Side-chain replacements in a minibinder against an enoyl reductase domain

The binder covers a largely nonpolar patch on an enoyl reductase (ER) domain-containing protein from Oppiidae, where the start of the target chain lies beside a helix from much later in the sequence. The binder has 72 residues and lays its first and third helices across this patch. All the structures and outcomes described here come from computation, and none was measured experimentally.

Target sequence: MTTVPDHWSMAEAVTILSTYSTLYYALIKRANLKRGESILIHSAAGGVGQSAINMCLNYGCDIYVTVGTEEKKQFLVKEYNIPVNRIFNSRDILFKNQIMDATNGKGVDIVINSLSGEKLDASYECVANSGRFVEIGKYDMFQNRKVGMFDFLRDIQFIGVAFDSAFMKDPELLNEFYDWMHKNCTNGCVKPINYTVFNASEAEKAFRFMTTGSGK

Starting binder sequence: DLMAYGVYFLLQIVNAKSPEEYEQVAKDARQFAKDFVANNDDPEEQDIVTKHVKALVKLAEKRKAEYEAANQ

In silico complex, binder last:
């Protein structure tokens, strides 16, 4: 008999492992997230974004976010109590100056970046001295985008996360990840998000698999 | 799609309340991997499922040992 909570939807179950494995690898293993640090999270109403908020709330972080619509802004205020003055627009680069002003010129300790082009550049400028820029977006990687070395004079780390290859093939990383998940699924860090399906075909496959036991 | 099983078995481990329940989760996870490999011919998906199941079985065995130590 299963004891899995019966209110987790198939869409929630499908997204949990992928979002938290990415964030565990990016923030815990690569960026060495510490309690109380400040962080910028782009696309914060999405699956990765909401999971990052949950993780960072558990770590007591100062959270700054961007979203593309007023509806998503109101969602984050309502569901996560993110202050309106910590939510910025991702459709242009004005968030850079707004975040620098909000941090008294210091910037944030960690940026989780999924934006591209000039928005990547603006996001990189938000990183505080000795901070970490975590690139999880693949568009600029596929474009072989160049980044300047000037900001390395501030001891900044630029961290590329090619999640699929590293995570799926390293048994030690998988053991550590599942142990971390077990420790953190009852303290508010790891939890289902109120989020619509990322991909309808993936949700359908997972649902059929869970109900039939065969995965076909 | 492969991700749903990981959450499923993880939560069974979280909710287990006896050494026998931890053992049953490990048994179920191993059987899931066997069935998946038998019914899916993509070697990369087979490898992913097998590695995740091995990690989940290891967690279940660790939790069983911790439970037994705490209740001796």
């Amino acid at each position: 008999m299963t004891t899995v909570p019966d209110h987790w939807s198939m869409a929630e179950a499908v997204t949990i492992l992928s979002t938290y494995s990415t964030l565990y690898y990016a923030l815990i293993k690569r960026a060495n997230l510490k309690r109380g640090e400040s962080i910028l999270i782009h696309s914060a109403a999405g699956g990765v974004g909401q999971s990052a908020i949950n993780m960072c709330l558990n770590y007591g972080c100062d959270i700054y976010v961007t979203v593309g619509t007023e509806e998503k802004k109101q969602f984050l205020v309502k569901e996560y109590n993110i202050p309106v003055n910590r939510i910025f627009n991702s459709r242009d680069i004005l968030f850079k100056n707004q975040i620098m002003d909000a941090t008294n010129g210091k910037g944030v300790d960690i940026v989780i970046n999924s934006l591209s082009g000039e928005k990547l550049d603006a996001s990189y400028e938000c990183v505080a001295n000795s901070g970490r820029f975590v690139e999880i977006g693949k568009y600029d990687m596929f474009q072989n985008r160049k980044v300047g070395m000037f900001d390395f004079l501030r001891d900044i780390q630029f961290i590329g996360v090619a999640f699929d290859s590293a995570f799926m093939k390293d048994p030690e990383l998988l053991n550590e990840f599942y142990d971390w998940m077990h420790k953190n699924c009852t303290n508010g860090c790891v939890k289902p998000i109120n989020y619509t399906v990322f991909n309808a075909s993936e949700a359908e496959k997972a649902f059929r698999f869970m109900t039939t036991g065969s995965g076909k | 799609d492969l991700m749903a099983y990981g959450v499923y078995f993880l939560l069974q481990i979280v909710n287990a309340k006896s050494p026998e329940e931890y053992e049953q989760v490990a048994k179920d996870a191993r059987q899931f991997a066997k069935d998946f490999v038998a019914n899916n011919d993509d070697p990369e998906e087979q490898d992913i499922v097998t590695k995740h199941v091995k990690a989940l079985v290891k967690l279940a065995e660790k939790r069983k040992a911790e439970y037994e130590a705490a209740n001796q």

Each mutant is made from the best design so far and compared with it.

1. The first mutant combines D1V, L10F and F36W. The binder's D1 grazes target V14, L10 in helix 1 rests against target M181 and H182, and F36 in helix 2 has no regular contact. Together the replacements are predicted to loosen the binder's hold. F10 keeps the leucine's partners and adds W8 and Y178, V1 and W36 make no lasting contact, and the binder shifts. The larger ring may displace it, though the other replacements could equally be responsible.

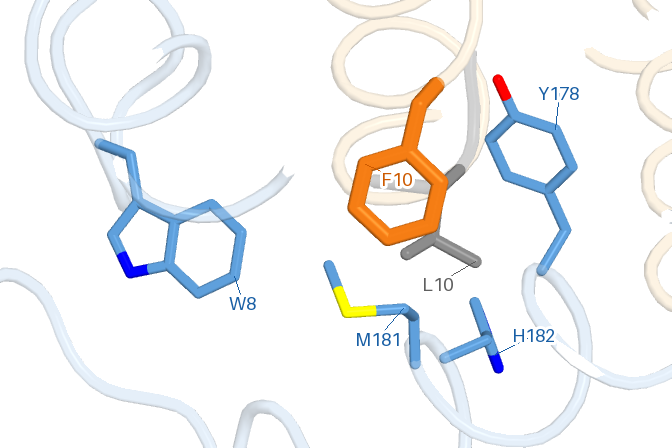
L10F with target W8, Y178, M181 and H182, showing the old side chain in gray, the new one in orange and the target's residues in blue. Here and below, any dashes link polar atoms that lie close in one sampled model; the discussion ignores those that don't recur across predictions.

2. Next come I13V, K51E and A55V. Binder I13 brushes target H182, K51 brushes M168, K169 and L174, and A55 in helix 3 sits against L174, N175 and Y178. This mutant is predicted to stick less well than the starting design. It cannot be placed reliably, so its contacts are unknown. A branched valine might crowd the space that alanine fills, but its effect is not separated from the others.

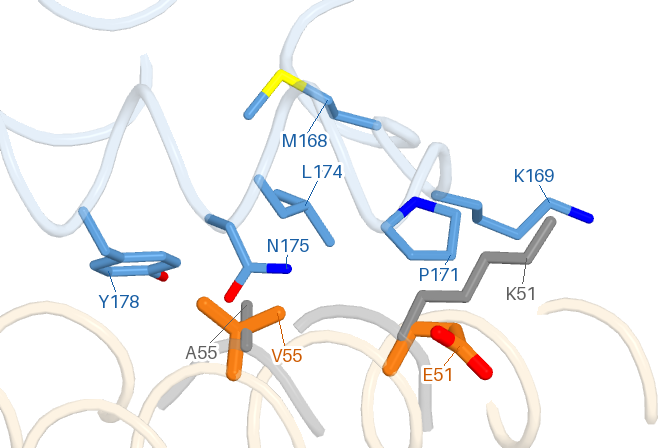
A55V and K51E with target M168, K169, P171, L174, N175 and Y178.

3. This mutant carries F32L, A55R and L56Q. Binder F32 makes no persistent contact, while A55 and L56 both lie against target Y178, with A55 also meeting L174 and N175. Once these are introduced, the binder is expected to become much weaker, and no dependable bound arrangement emerges. Putting a long charged side chain and a polar amide into a close, nonpolar contact is a plausible cause, although F32L could also disturb the binder's fold.

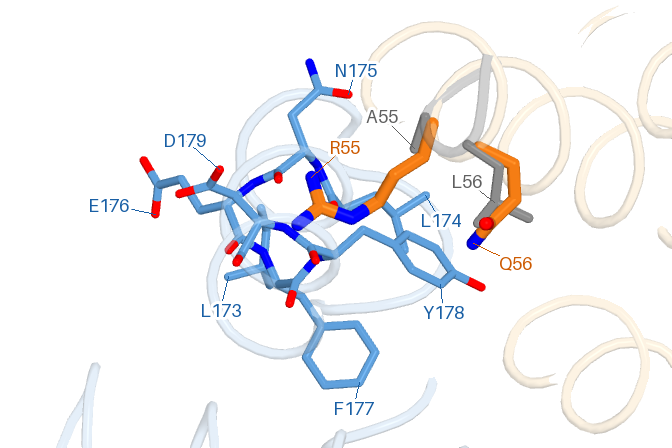
A55R and L56Q near target L174, N175, Y178 and D179, with the mutant superimposed on the earlier design's pose.

4. F32W alone enlarges a helix 2 residue that stays clear of the target. Next to the starting design, the mutant is predicted to bind worse. W32 has no regular contact either, but the binder moves, bringing its V14 against target H182 and its K51 against K169. The effect is presumably indirect, perhaps through the way the binder's helices fit together.

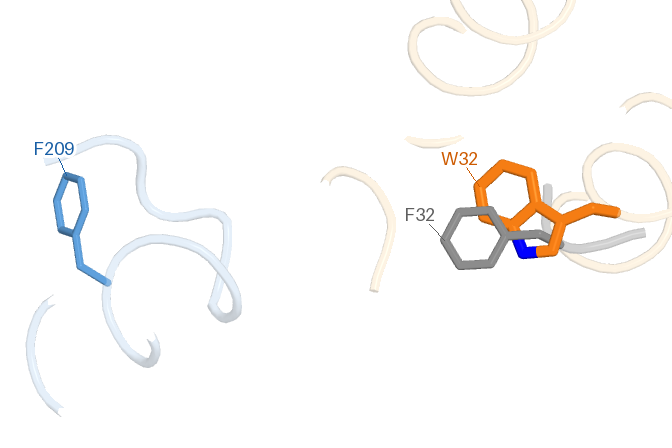
F32W with target F209.

5. L10R puts a charge in place of the binder leucine that lies on target M181 and H182. This replacement sharply lowers the predicted affinity, and the binder's position becomes uncertain. Burying a guanidinium group without an acidic partner is costly, and arginine is also longer than leucine, so both polarity and fit probably count against it.

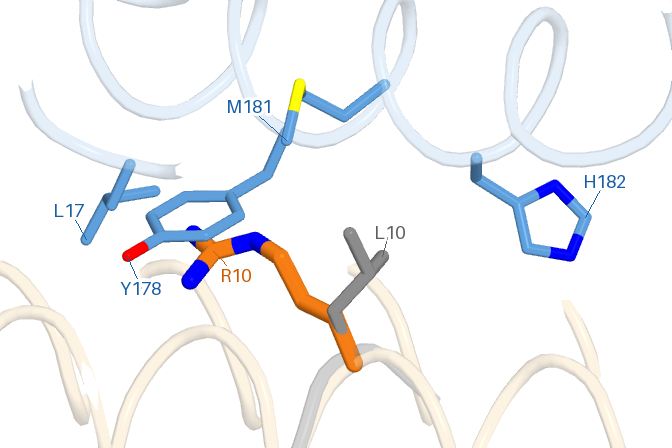
L10R near target L17, Y178, M181 and H182, with the mutant superimposed on the earlier design's pose.

6. A4L enlarges the helix 1 alanine that touches target M210. The mutant underperforms the starting design in the calculations and has no well-defined position on the target. Leucine is chemically a good partner for methionine, so the likelier difficulty is a lack of room at this end of the helix.

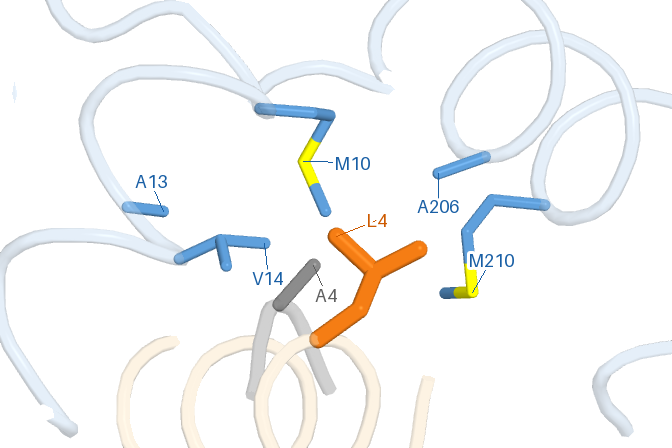
A4L with target M10, A13, V14, A206 and M210.

7. Here A4D, L10F and K51G come together. Binder A4 touches target M210, L10 meets M181 and H182, and K51 skims M168, K169 and L174. The modelled hold is looser, and the complex is too uncertain to read contacts from. Each replacement is a suspect: aspartate brings charge to a nonpolar contact, phenylalanine adds bulk, and glycine tends to destabilize a helix.

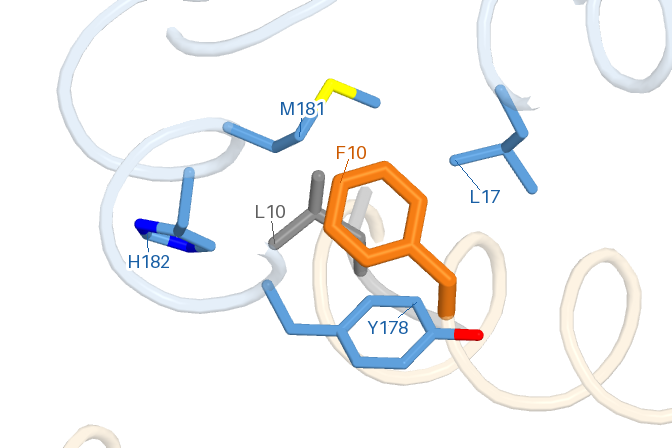
L10F with target L17, Y178, M181 and H182.

8. This set is F36Y, H52Y and R63M. Binder F36 is away from the target, H52 lies against target L174 and Y178 and hydrogen-bonds to the latter, and R63 both touches and hydrogen-bonds to H182. The mutant is expected to stick far less well, and no convincing placement is found. Tyrosine may be too long to reproduce the histidine's hydrogen bond, but this combination cannot establish that.

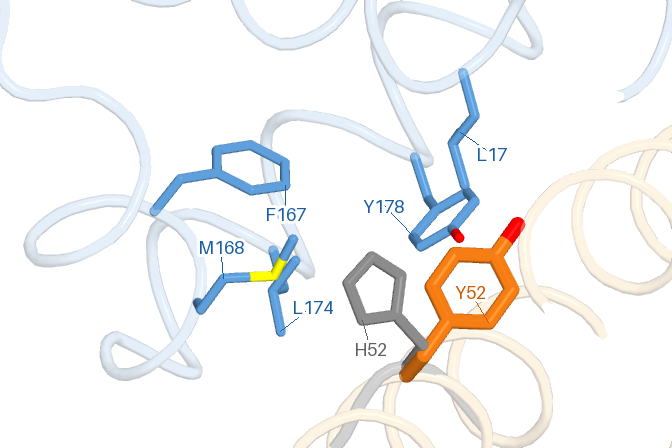
H52Y near target L17, F167, M168, L174 and Y178, with the mutant superimposed on the earlier design's pose.

9. R63Q alone changes the helix 3 arginine that leans on target H182 and hydrogen-bonds to it. With glutamine there, the binder is predicted to become tighter. Q63 still lies against H182 without the hydrogen bond, and binder V14 now meets H182 as well. A shorter, neutral side chain may let both helices settle around the histidine. R63Q is carried forward in the new best design so far.

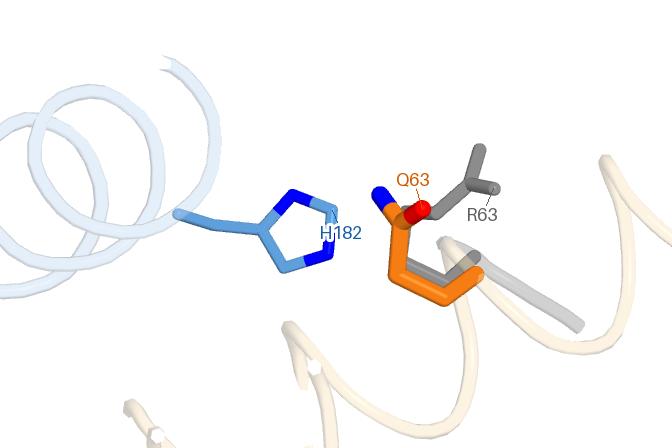
R63Q with target H182.

10. N39H replaces a helix 2 asparagine that only just reaches target G213. Next to the best design so far, the mutant is predicted to bind about equally well. H39 makes no regular contact, as one might expect for a peripheral position with little to lose. The replacement is not kept at this step.

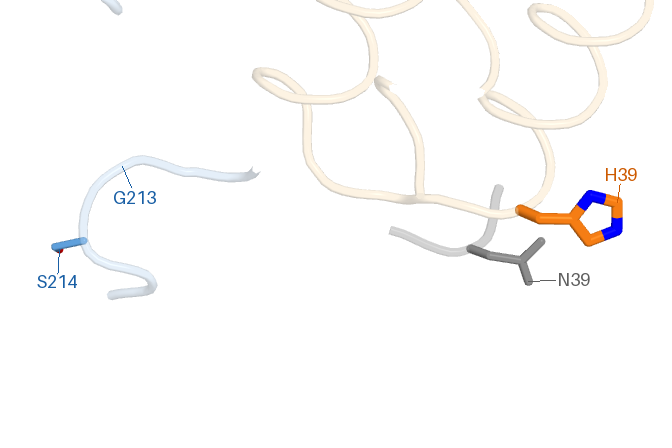
N39H with target G213 and S214.

11. I48F puts an aromatic ring in place of the helix 3 isoleucine that touches target M168. The computed affinity falls. F48 still meets M168, but binder V14 loses its contact with H182. The ring finds no new partner, and it may slightly alter how the rest of the binder sits. Isoleucine stays.

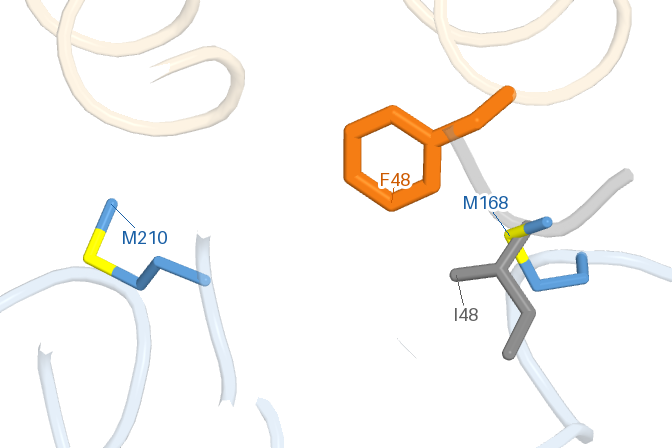
I48F with target M168 and M210.

12. H52M changes the binder histidine that sits on target L174 and Y178 and hydrogen-bonds to Y178. The mutant falls far short of the best design so far in the calculations and cannot be positioned with confidence. Methionine offers nonpolar surface, but neither a flat ring nor a comparable hydrogen bond. Together with the earlier tyrosine mutant, this suggests that the site needs histidine's particular shape and polarity.

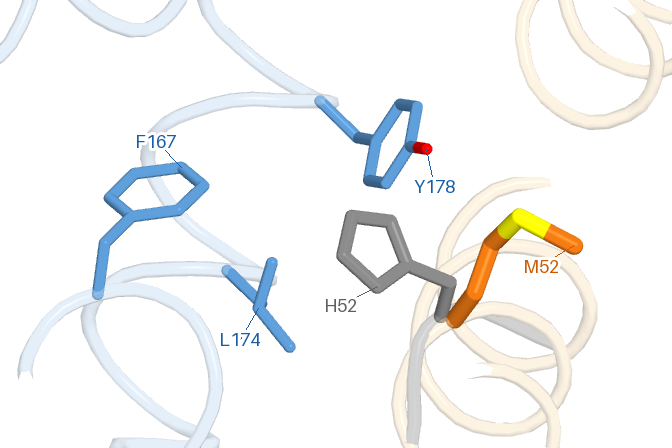
H52M near target F167, L174 and Y178, with the mutant superimposed on the earlier design's pose.

13. G6P replaces a helix 1 glycine that lightly touches target L17 and Y178. It leaves the predicted hold about as it was. P6 still grazes Y178, and binder H52 gains a contact with L17. Proline usually disrupts helices, but may be tolerated this close to the start of one. It is not adopted here.

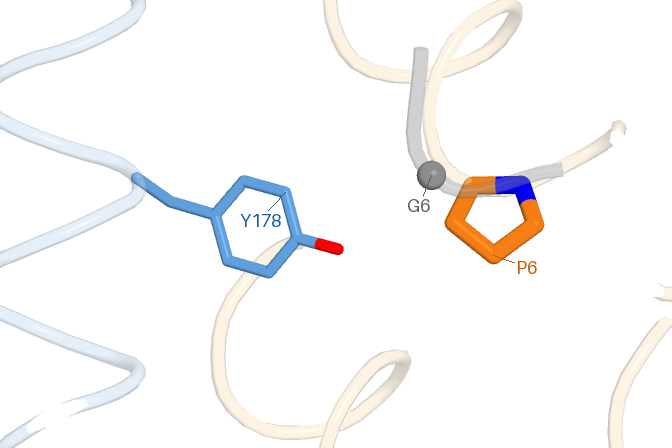
G6P with target Y178, with the old binder superimposed on the new pose.

14. K58R exchanges one basic residue for another in helix 3, where the lysine rests against target N175. The mutant is predicted to stick better than the best design so far. R58 keeps that contact, hydrogen-bonds to both the side chain and backbone of N175, and forms a salt bridge with D179. The binder shifts, and its K62 is no longer close to the like charge of target K183. The broad guanidinium group can engage several acceptors at once, which probably explains the gain. K58R is kept alongside R63Q.

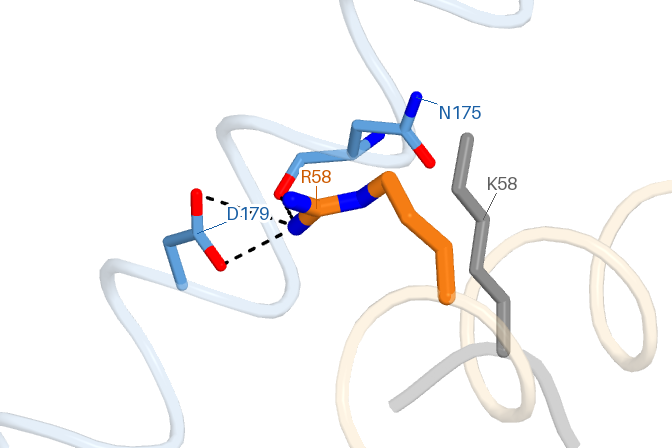
K58R with target N175 and D179.

15. G6P and N39H return, now with L11Q. Binder G6 grazes target L17 and Y178, N39 has no regular contact in this design, and L11 in helix 1 lies against P5 and W8. With all three introduced, the binder is expected to become tighter. P6 skims Y178, H39 stays clear, and Q11 keeps W8 but lets go of P5. These contacts do not explain the gain. L11Q is a tempting candidate because the other two were neutral separately, but that was before K58R, and L11Q is never tested alone. All three are carried forward.

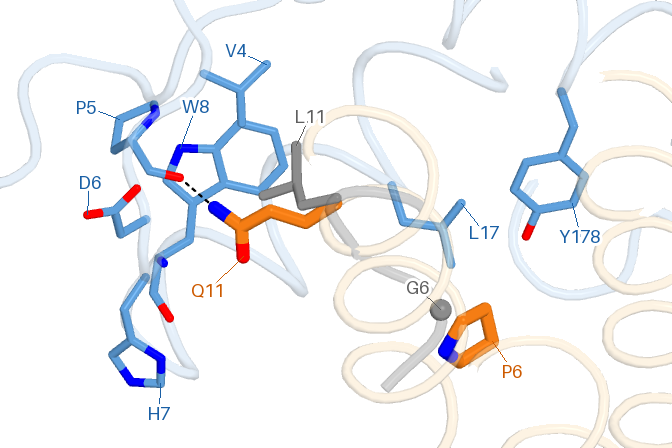
L11Q and G6P with target P5, W8, L17 and Y178 among the residues drawn.

16. This mutant combines E45L, I48F and R58K in helix 3. Binder E45 has no lasting contact, I48 now only brushes target K169, and R58 makes its hydrogen bonds to N175 and salt bridge to D179. The mutant is predicted to bind about as well as the best design so far. L45 stays clear, F48 meets M168, and K58 hardly reaches N175. Binder M3 gains target V14, while K62 again approaches K183. Added nonpolar contact may offset the lost polar bonds, so the arginine's network appears dispensable in this setting. The set is not kept.

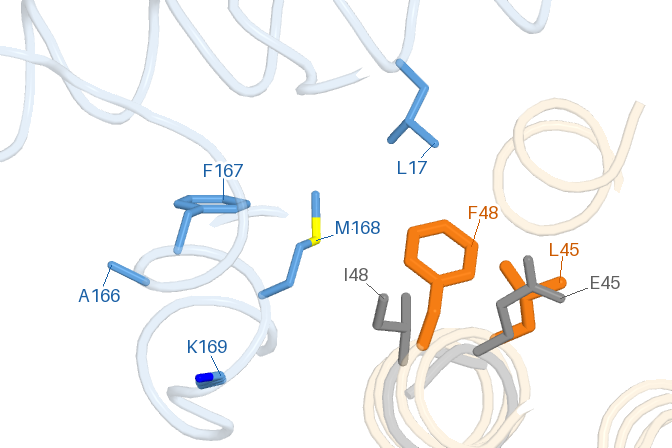
I48F and E45L with target L17, A166, F167, M168 and K169.

17. Next are M3E, E44D and L56I. Binder M3 skims target L17, E44 forms a salt bridge with K169, and L56 lies against Y178. The predicted affinity drops steeply. Neither E3 nor D44 holds a contact, although I56 still meets Y178. The binder shifts, its V7 leaving L17 and its V14 leaving H182. Aspartate may be too short to reach K169, while the new charge at position 3 or the branching at 56 could unseat the helices. Their separate shares are unknown.

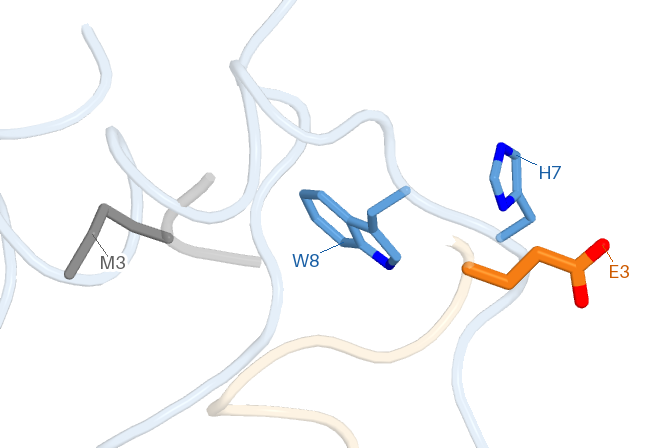
M3E with target H7 and W8, with the old binder superimposed on the new pose.

18. M3G, I48F and Q63R are made together. Binder M3 lightly touches target L17, I48 brushes K169, and Q63 rests on H182. The mutant roughly matches the best design so far in the calculations. G3 and F48 both graze L17, and R63 recovers the hydrogen bond to H182. The binder moves, with P6 settling on L17 and its V14 losing H182. Gains and losses may cancel, and the set is not adopted.

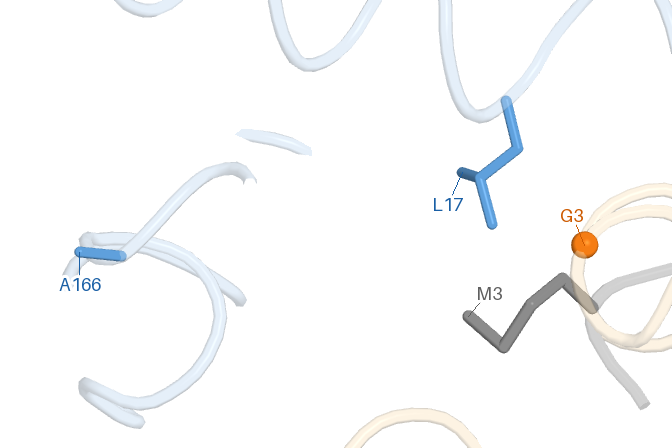
M3G with target L17 and A166.

The best design overall is mutant 15, which carries G6P, L11Q, N39H, K58R and R63Q. It is predicted to bind far better than the starting design, and its interface is modelled with confidence.

Final binder sequence: DLMAYPVYFLQQIVNAKSPEEYEQVAKDARQFAKDFVAHNDDPEEQDIVTKHVKALVRLAEKQKAEYEAANQ

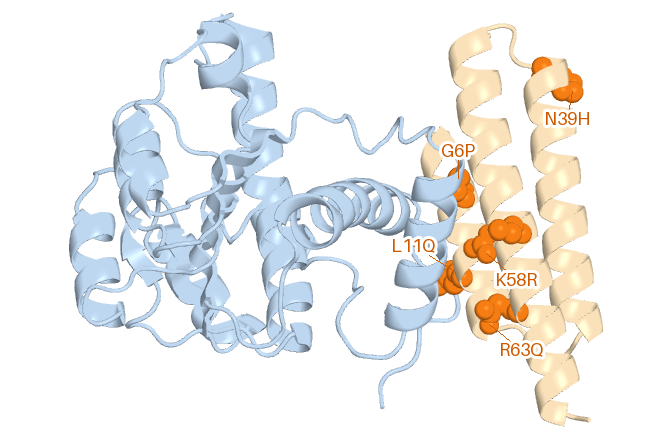
The whole final complex, with the target in pale blue, the binder in pale orange and the side chains that differ from the start as orange spheres.

For this target, the predictions favor a close-fitting, mostly nonpolar center around target Y178. Binder H52 supplies a ring and a hydrogen bond there, with a small A55 and the leucines at 56 and 59 around it. Helix 1 completes the contact: L10 lies on target M181 and H182, V7 on W8, A13 and L17, and V14 on H182 and C185. A small A4 and the aromatic Y8 meet target M10, with Y8 also hydrogen-bonding to its backbone, while Q11 rests on W8. Several of these positions were never varied, so their roles rest on the model alone.

At the rim, the predictions favor polar side chains with the right reach: arginine at binder position 58 for target N175 and D179, lysine at 62 for D179, glutamate at 44 for K169, and neutral glutamine at 63 beside H182. The preferences at 58 and 63 depend on context, since each can be reversed without a net loss when other replacements accompany it. The clearest things to avoid are a positive charge at 10, the loss of histidine at 52, and extra bulk at 4 or at 32, even though the latter does not touch the target. Larger residues at 10 and 55, and changes at 56, also look unfavorable, though apart from L10R that evidence comes only from combined replacements.